How does a small protein grip a surface where acidic side chains, which are costly to strip of water, lie among aromatic rings? That is the problem at this site on a ferredoxin from Cellvibrionales, approached here with a 92-residue helical minibinder. Every structure below is computed, and every binding outcome is judged from those models rather than measured.

Target sequence: MKIHVYDRDGEKHTVEGAVGDLLMTPLRAADLVDGTCGGSCSCATCHVYMDEKTFAQLPEQNEEESEVIEFMEKVEATSRLACQVKLTEALDGMTVTVAQEEGF

Starting binder: SRFHNRPLYEYMRMAIFDYVRRRPGAASEENLDRIERLMRKYGVKNPARLRRMLKEALLTGSEEKERAFAREFVDDFRDRESMKMFLKELRQ

Folding the sequences together gives this model.
Amino acid sequence: MKIHVYDRDGEKHTVEGAVGDLLMTPLRAADLVDGTCGGSCSCATCHVYMDEKTFAQLPEQNEEESEVIEFMEKVEATSRLACQVKLTEALDGMTVTVAQEEGF
Amino acid sequence: SRFHNRPLYEYMRMAIFDYVRRRPGAASEENLDRIERLMRKYGVKNPARLRRMLKEALLTGSEEKERAFAREFVDDFRDRESMKMFLKELRQ
């Protein structure tokens, strides 16, 4: 499946993901996110903004993801952690934007 | 706590230690005084103990000590809103 990605420099990429994988997997493989927590929902390095259509389709955030997002700096209405988004056939062709790094 | 590996602990570890280490004299009494004042302002339960743990983690560079600090730090806030305000002011 295809995923359109705007990186932190505003450049557009198209990456291939496998249905059933986490969104973070193809993004990390393309060096578009760091993904340092390996999917444990503990880091902001996989923070992305979803397109509105995709965001409306996603399952509700679990408590752990919501808790971390609550404390992040650059949260927008469509913020998700890419390690918590499972790829499905319905999401083929989605667009995501990689959020800027946290201002530590 | 049932959440000793809670993702918020690791997020907070990264947020605090990356921020503190970017400042000159991260383990200095001046920097620690500022952080302790913020902890007291926002109602942290044991600010003096946390200051000592923070200093030890900074001086040793031990991830284990950083994680211990972060866990105690998160658990010592009276509420989430106070913790959010602490982070907002710390980052200023």
């Amino acid at each position: 499946m295809k995923i359109h990605v705007y990186d932190r420099d505003g450049e557009k990429h198209t990456v291939e993901g496998a249905v059933g994988d986490l969104l973070m997997t193809p993004l990390r493989a393309a060096d578009l996110v760091d993904g340092t927590c390996g999917g444990s929902c503990s880091c902001a390095t996989c923070h992305v903004y979803m397109d509105e259509k995709t965001f409306a389709q996603l399952p509700e955030q679990n408590e752990e993801e919501s808790e971390v997002i609550e404390f992040m700096e650059k949260v927008e209405a469509t913020s998700r952690l890419a390690c918590q988004v499972k790829l499905t056939e319905a999401l083929d062709g989605m667009t995501v934007t990689v959020a800027q790094e946290e201002g530590f | 706590s049932r959440f000793h590996n809670r993702p918020l602990y690791e997020y907070m570890r990264m947020a605090i230690f990356d921020y503190v280490r970017r400042r000159p004299g991260a383990a200095s009494e001046e920097n620690l005084d500022r952080i302790e004042r913020l902890m007291r302002k926002y109602g942290v339960k044991n600010p003096a103990r946390l200051r000592r743990m923070l200093k030890e983690a900074l001086l040793t560079g031990s991830e284990e000590k950083e994680r211990a600090f972060a866990r105690e730090f998160v658990d010592d806030f009276r509420d989430r809103e106070s913790m959010k305000m602490f982070l907002k002011e710390l980052r200023q």

Each mutant is made from the best design so far and compared with it.

How does V20N, at a first-helix valine with no steady target contact, alter recognition? Predicted recognition is essentially unchanged. The asparagine does not engage the target either, which probably explains the indifference, and the starting design stays.

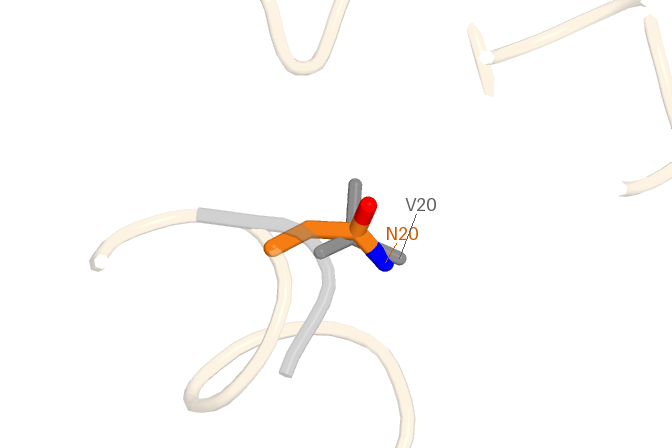
V20N, with the old binder laid onto the new pose and no target residue near enough to draw; close-ups show old side chains in gray, new ones in orange and target residues in blue. In every panel, a dashed line is a polar contact in that particular model; the discussion ignores those that don't recur across predictions.

The binder's Tyr11, in the first helix, lies against target Ala44, Val68, Phe71 and Met72, and hydrogen-bonds to Glu102 and the Phe71 backbone. What is the predicted consequence of Y11F? Improvement. Phe11 gives up those hydrogen bonds but keeps the packing and a backbone hydrogen bond to target Ser42, and now rests against Glu102 and Phe104. Binder Met14 and Leu87 also reach Phe104. Removing the hydroxyl may let a nonpolar cluster close more snugly. Y11F is carried forward.

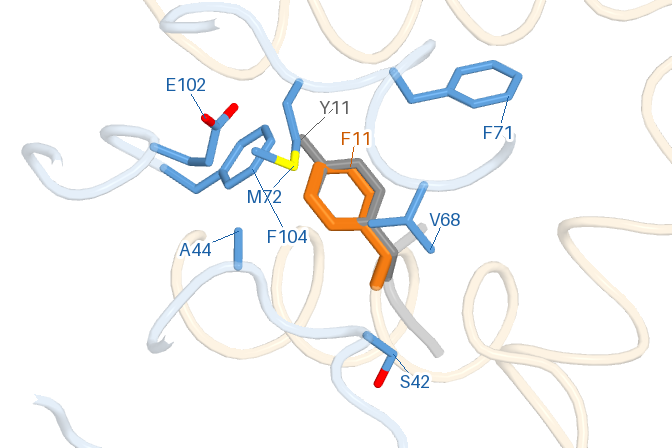
Y11F among target Ser42, Ala44, Val68, Phe71, Met72, Glu102 and Phe104.

Along the binder's first helix, Leu8 touches target Glu67 and Phe71, Glu10 touches Ser42, and Met14 touches Cys43, Glu102 and Phe104. Is L8D/E10D/M14I expected to bind better or worse? Far worse, and it is dropped. No reliable binding arrangement emerges. A carboxylate beside target Glu67 is a plausible liability, but any of the mutations could contribute.

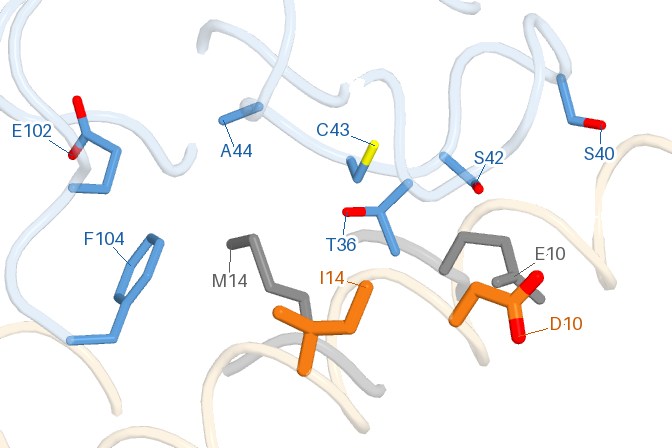
M14I and E10D, with target residues including Ser42, Cys43, Glu102 and Phe104.

Binder Pro7 sits against target Ser42 and Glu64. Arg91, in the binder's fifth helix, forms salt bridges with target Glu73 and Glu102, hydrogen-bonds to the Phe71 and Glu102 backbones, and touches Phe104. How does P7A/M14Q/R91L, which also replaces the methionine beside Phe104, alter recognition? Predicted recognition worsens sharply, and the mutant is discarded. It cannot be placed with confidence; losing the arginine's polar network is one likely cause.

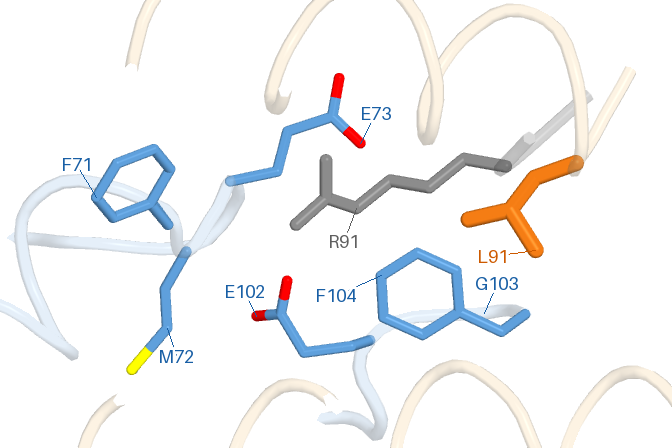
R91L laid onto the earlier design's pose, near target Phe71, Glu73, Glu102 and Phe104.

What word describes the predicted effect of R91G, which removes that same arginine alone? Decline, and a large one. With no dependable complex to inspect, the inference is that Arg91 anchors the fifth helix to the target's acids, although glycine may also loosen the helix. Arg91 stays.

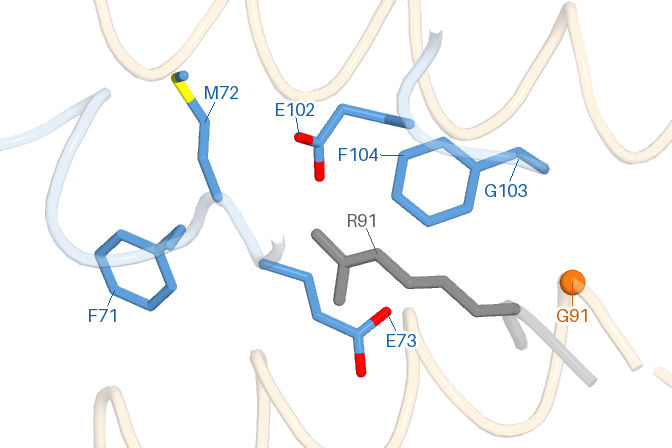
R91G laid onto the earlier design's pose, near target Phe71, Glu73, Glu102 and Phe104.

Also in the fifth helix, binder Lys84 lies along target Glu70 and Phe71 and pairs its charge with Glu70. Would someone ordering K84F get a better or worse binder? Much worse, by prediction, so the lysine remains. The mutant finds no convincing position on the target. A rigid ring may fit poorly beside the glutamate.

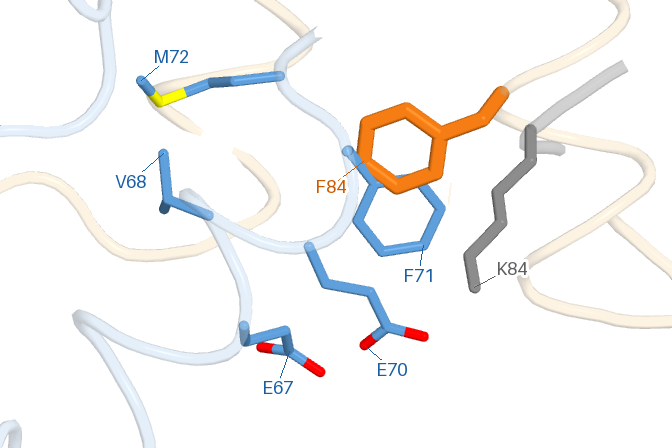
K84F laid onto the earlier design's pose, near target Glu67, Glu70 and Phe71.

How does M14V, at the binder methionine touching target Cys43, Glu102 and Phe104, alter recognition? Modelled recognition worsens greatly, and Met14 is retained. The docking becomes uncertain. Short, branched valine probably cannot match methionine's reach, and it suits a helix less well. The earlier mutants carrying isoleucine or glutamine here may have suffered partly from losing methionine too.

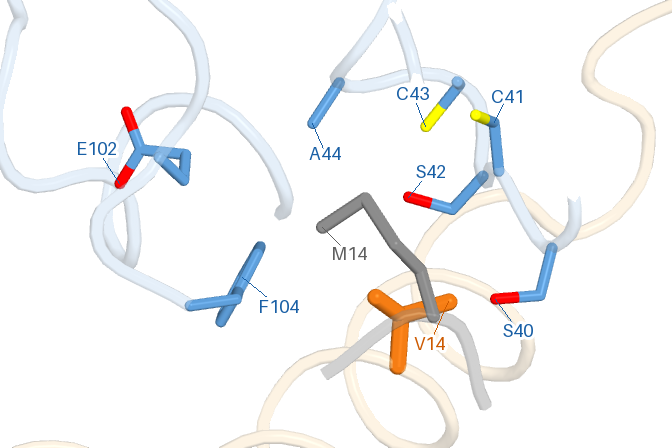
M14V, with target residues including Cys43, Glu102 and Phe104.

Binder Phe11 nestles among target Val68, Phe71, Met72 and Phe104, while the binder's Ser28, in a loop, and Glu64, in the fourth helix, make no steady contact. What is the predicted consequence of F11Y/S28A/E64A? None, so the best design so far stands. Tyr11 regains its hydrogen bonds, while it and Met14 lose contact with target Phe104. The contacts do not explain why this reversal costs so little; the alanines may compensate, or phenylalanine's advantage may be modest.

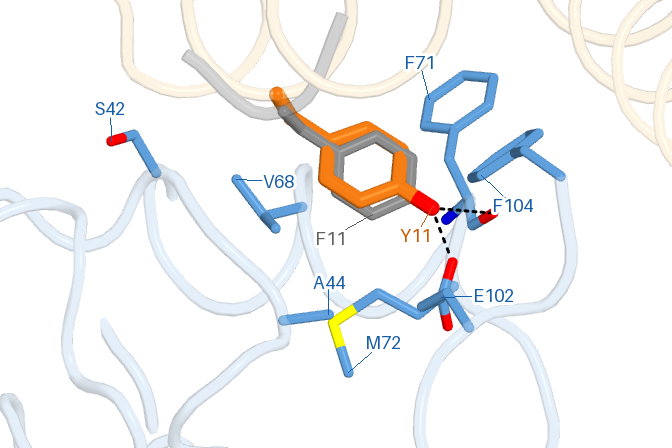
F11Y, with target residues including Val68, Phe71, Met72, Glu102 and Phe104.

Binder Arg2, in a loop, has no steady contact, Pro7 meets target Ser42 and Glu64, and Asp18 grazes Phe104. Does R2K/P7L/D18Q bind better or worse? Better; predicted binding improves, and all three mutations are carried forward. Leu7 keeps proline's partners and extends to target Glu65 and Gln84, while binder Asn5 gains hydrogen bonds to Glu67 and the Glu64 backbone. Lys2 and Gln18 only brush the target, and binder Arg6 loses its salt bridge to Glu67. Leucine's wider reach is an attractive explanation, but no mutant isolates it.

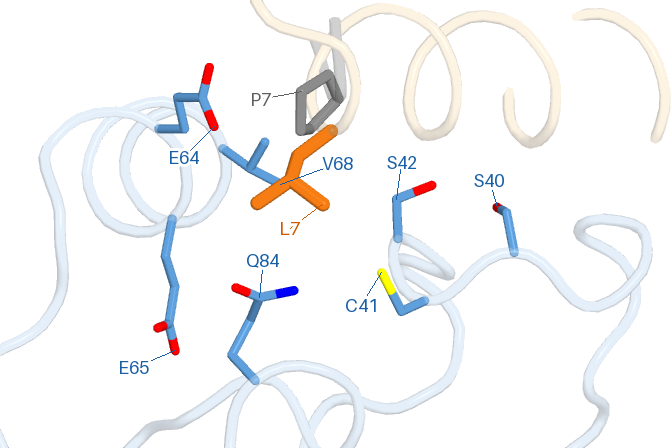
P7L, with target residues including Ser42, Glu64, Glu65 and Gln84.

Binder Lys84 now touches target Glu70 and Phe71 without a salt bridge. How does K84S alter recognition? Computed recognition is about the same, and the mutation is not adopted. Serine keeps only the Phe71 contact. The charge therefore seems dispensable, suggesting that phenylalanine's trouble here is bulk or shape.

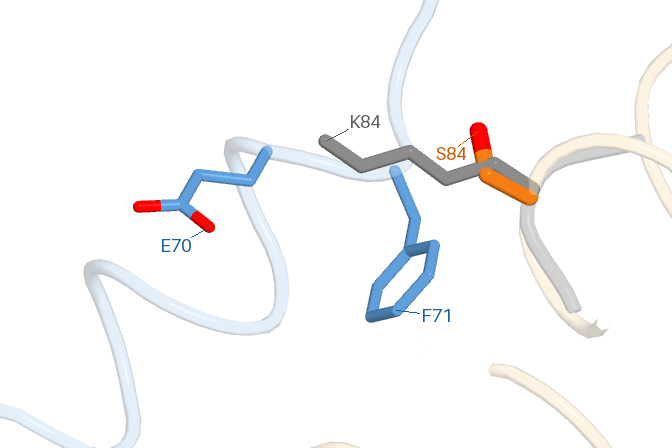
K84S beside target Glu70 and Phe71.

Binder Leu7 contacts target Ser42, Glu64, Glu65 and Gln84. The binder's Arg71, in the fourth helix, has no steady partner, while its Arg80, in the fifth, lies on target Phe71 and forms salt bridges with Glu67 and Glu70. Which word sums up the prediction for L7P/R71E/R80T? Decline, a steep one, and the mutant is set aside. No trustworthy complex results. Since earlier designs tolerate Pro7, suspicion falls on losing Arg80 or making the binder more negative against an acidic target.

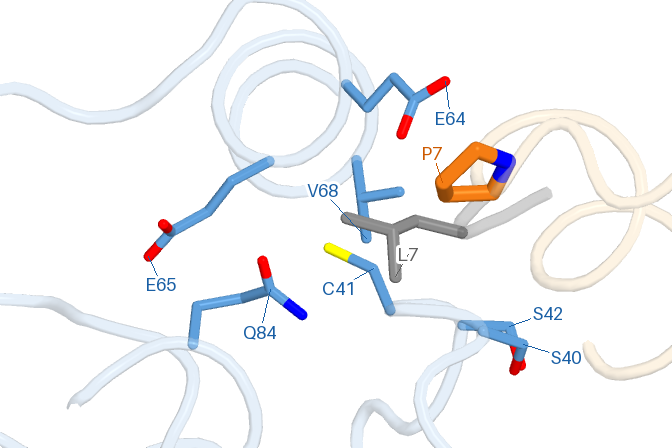
L7P, with target residues including Ser42, Glu64, Glu65 and Gln84.

Is E10M, replacing the binder glutamate that rests on target Ser42, a better or worse choice to order? Worse; predicted binding drops heavily, so Glu10 stays. The binder's placement is unresolved, and the modest original contact does not explain so large a loss.

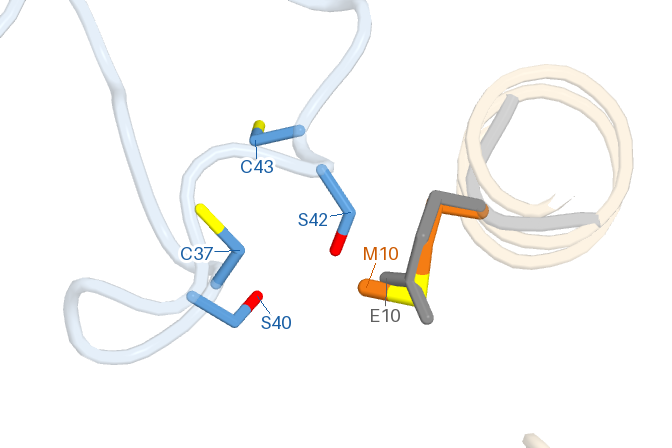
E10M near target Cys37, Ser40, Ser42 and Cys43.

Binder Arg22, in the first helix, forms a salt bridge with target Glu101. How does R22L alter recognition? Recognition is predicted to be far worse, and the arginine is kept. Leu22 makes no steady contact, and binder Met14, Leu87 and Leu90 all lose target Phe104, although Lys84 regains its salt bridge. Arg22 may hold the target's tail where Phe104 can settle into the binder.

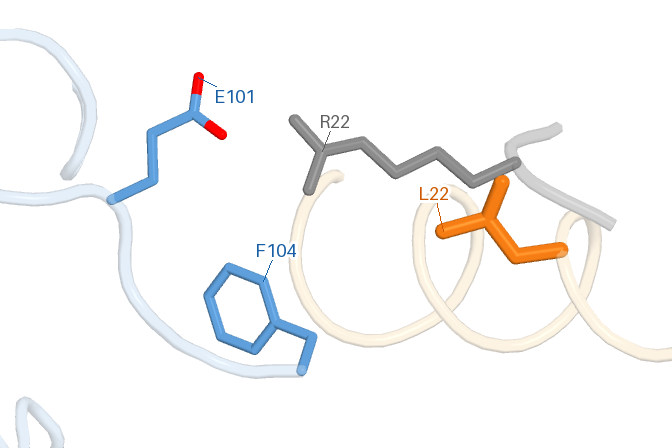
R22L with target Glu101 and Phe104.

What is the predicted consequence of F73L, at a fourth-helix binder residue with no steady target contact? Improvement, and F73L is carried forward. Leu73 does not engage the target either, so contacts cannot explain the gain. A shift in the binder's own packing is one possibility.

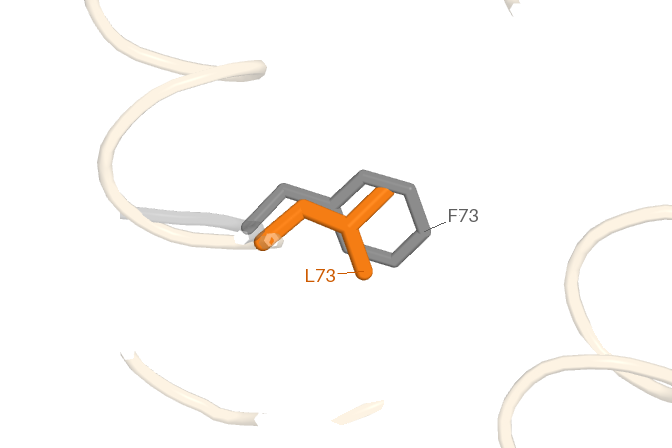
F73L, with no target residue near enough to draw.

Binder Arg80 now lies against target Glu67 and Phe71, with a salt bridge to Glu67. Does R80N bind better or worse than the best design so far? Far worse in the prediction, so Arg80 remains. Asparagine touches the same residues but offers a hydrogen bond in place of the salt bridge. Binder Phe11 also loses target Met72 and Glu102, and Met14 loses Thr45. Arginine's charge and length probably help seat the wider interface.

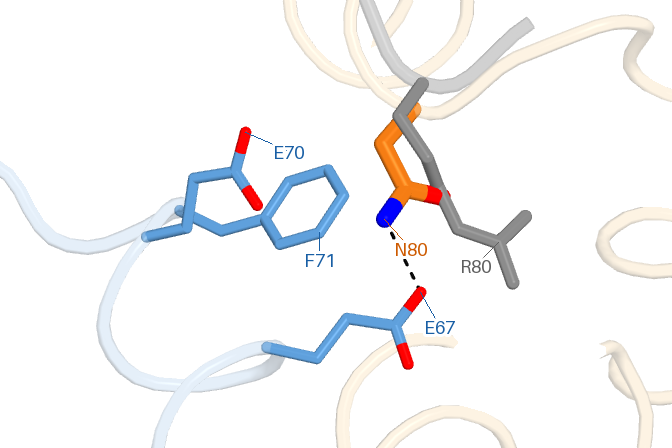
R80N beside target Glu67, Glu70 and Phe71.

How does E10W, at the binder glutamate touching target Ser42, alter recognition? Predicted recognition worsens, and the mutation is left out. Tryptophan contacts target Ser40 instead, binder Met14 shifts from Thr45 to Cys43, and Gln18 engages Phe104. Together with E10M, this suggests that the serine-bearing loop prefers a polar neighbour. Size alone is an unlikely cause, since methionine brings the steeper fall.

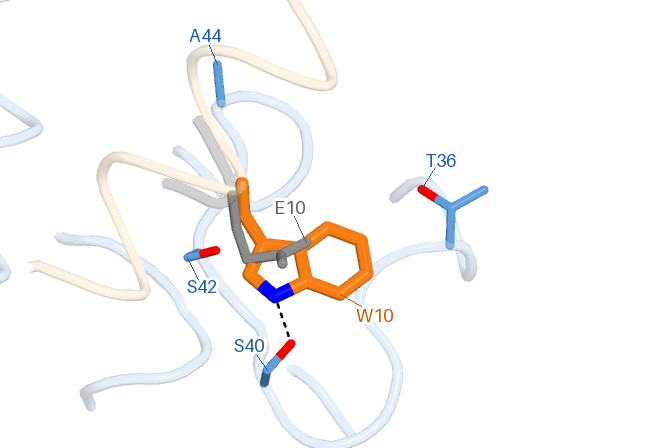
E10W near target Thr36, Ser40, Ser42 and Ala44.

Which design comes out best overall? The one carrying R2K/P7L/Y11F/D18Q/F73L, which has a confidently modelled interface and is predicted to bind far better than the start.

Final binder: SKFHNRLLYEFMRMAIFQYVRRRPGAASEENLDRIERLMRKYGVKNPARLRRMLKEALLTGSEEKERAFARELVDDFRDRESMKMFLKELRQ

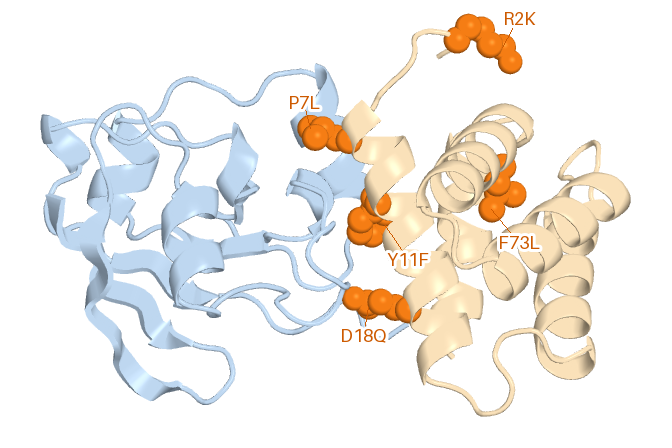
The final complex, with the target in pale blue, the binder in pale orange and side chains that differ from the start as orange spheres.

What does this target want from a binder? The predictions favor a nonpolar centre around target Phe71 and Phe104, supplied by binder Leu8, Phe11, Met14, Met83, Leu87 and Leu90. Position 11 suits an aromatic ring, with phenylalanine at least as good as tyrosine, and position 14 suits a long, flexible, nonpolar side chain. Leu7 may usefully extend the packing, and Leu73 is favored away from the interface. Around that centre, the predictions favor arginines at binder positions 22, 80 and 91, reaching target Glu101, Glu67, and Glu73 with Glu102, respectively. They argue against replacing those arginines with shorter neutral residues, putting valine at 14, swapping Glu10 for a large hydrophobic residue, or placing a bulky ring at 84, where lysine or serine serves.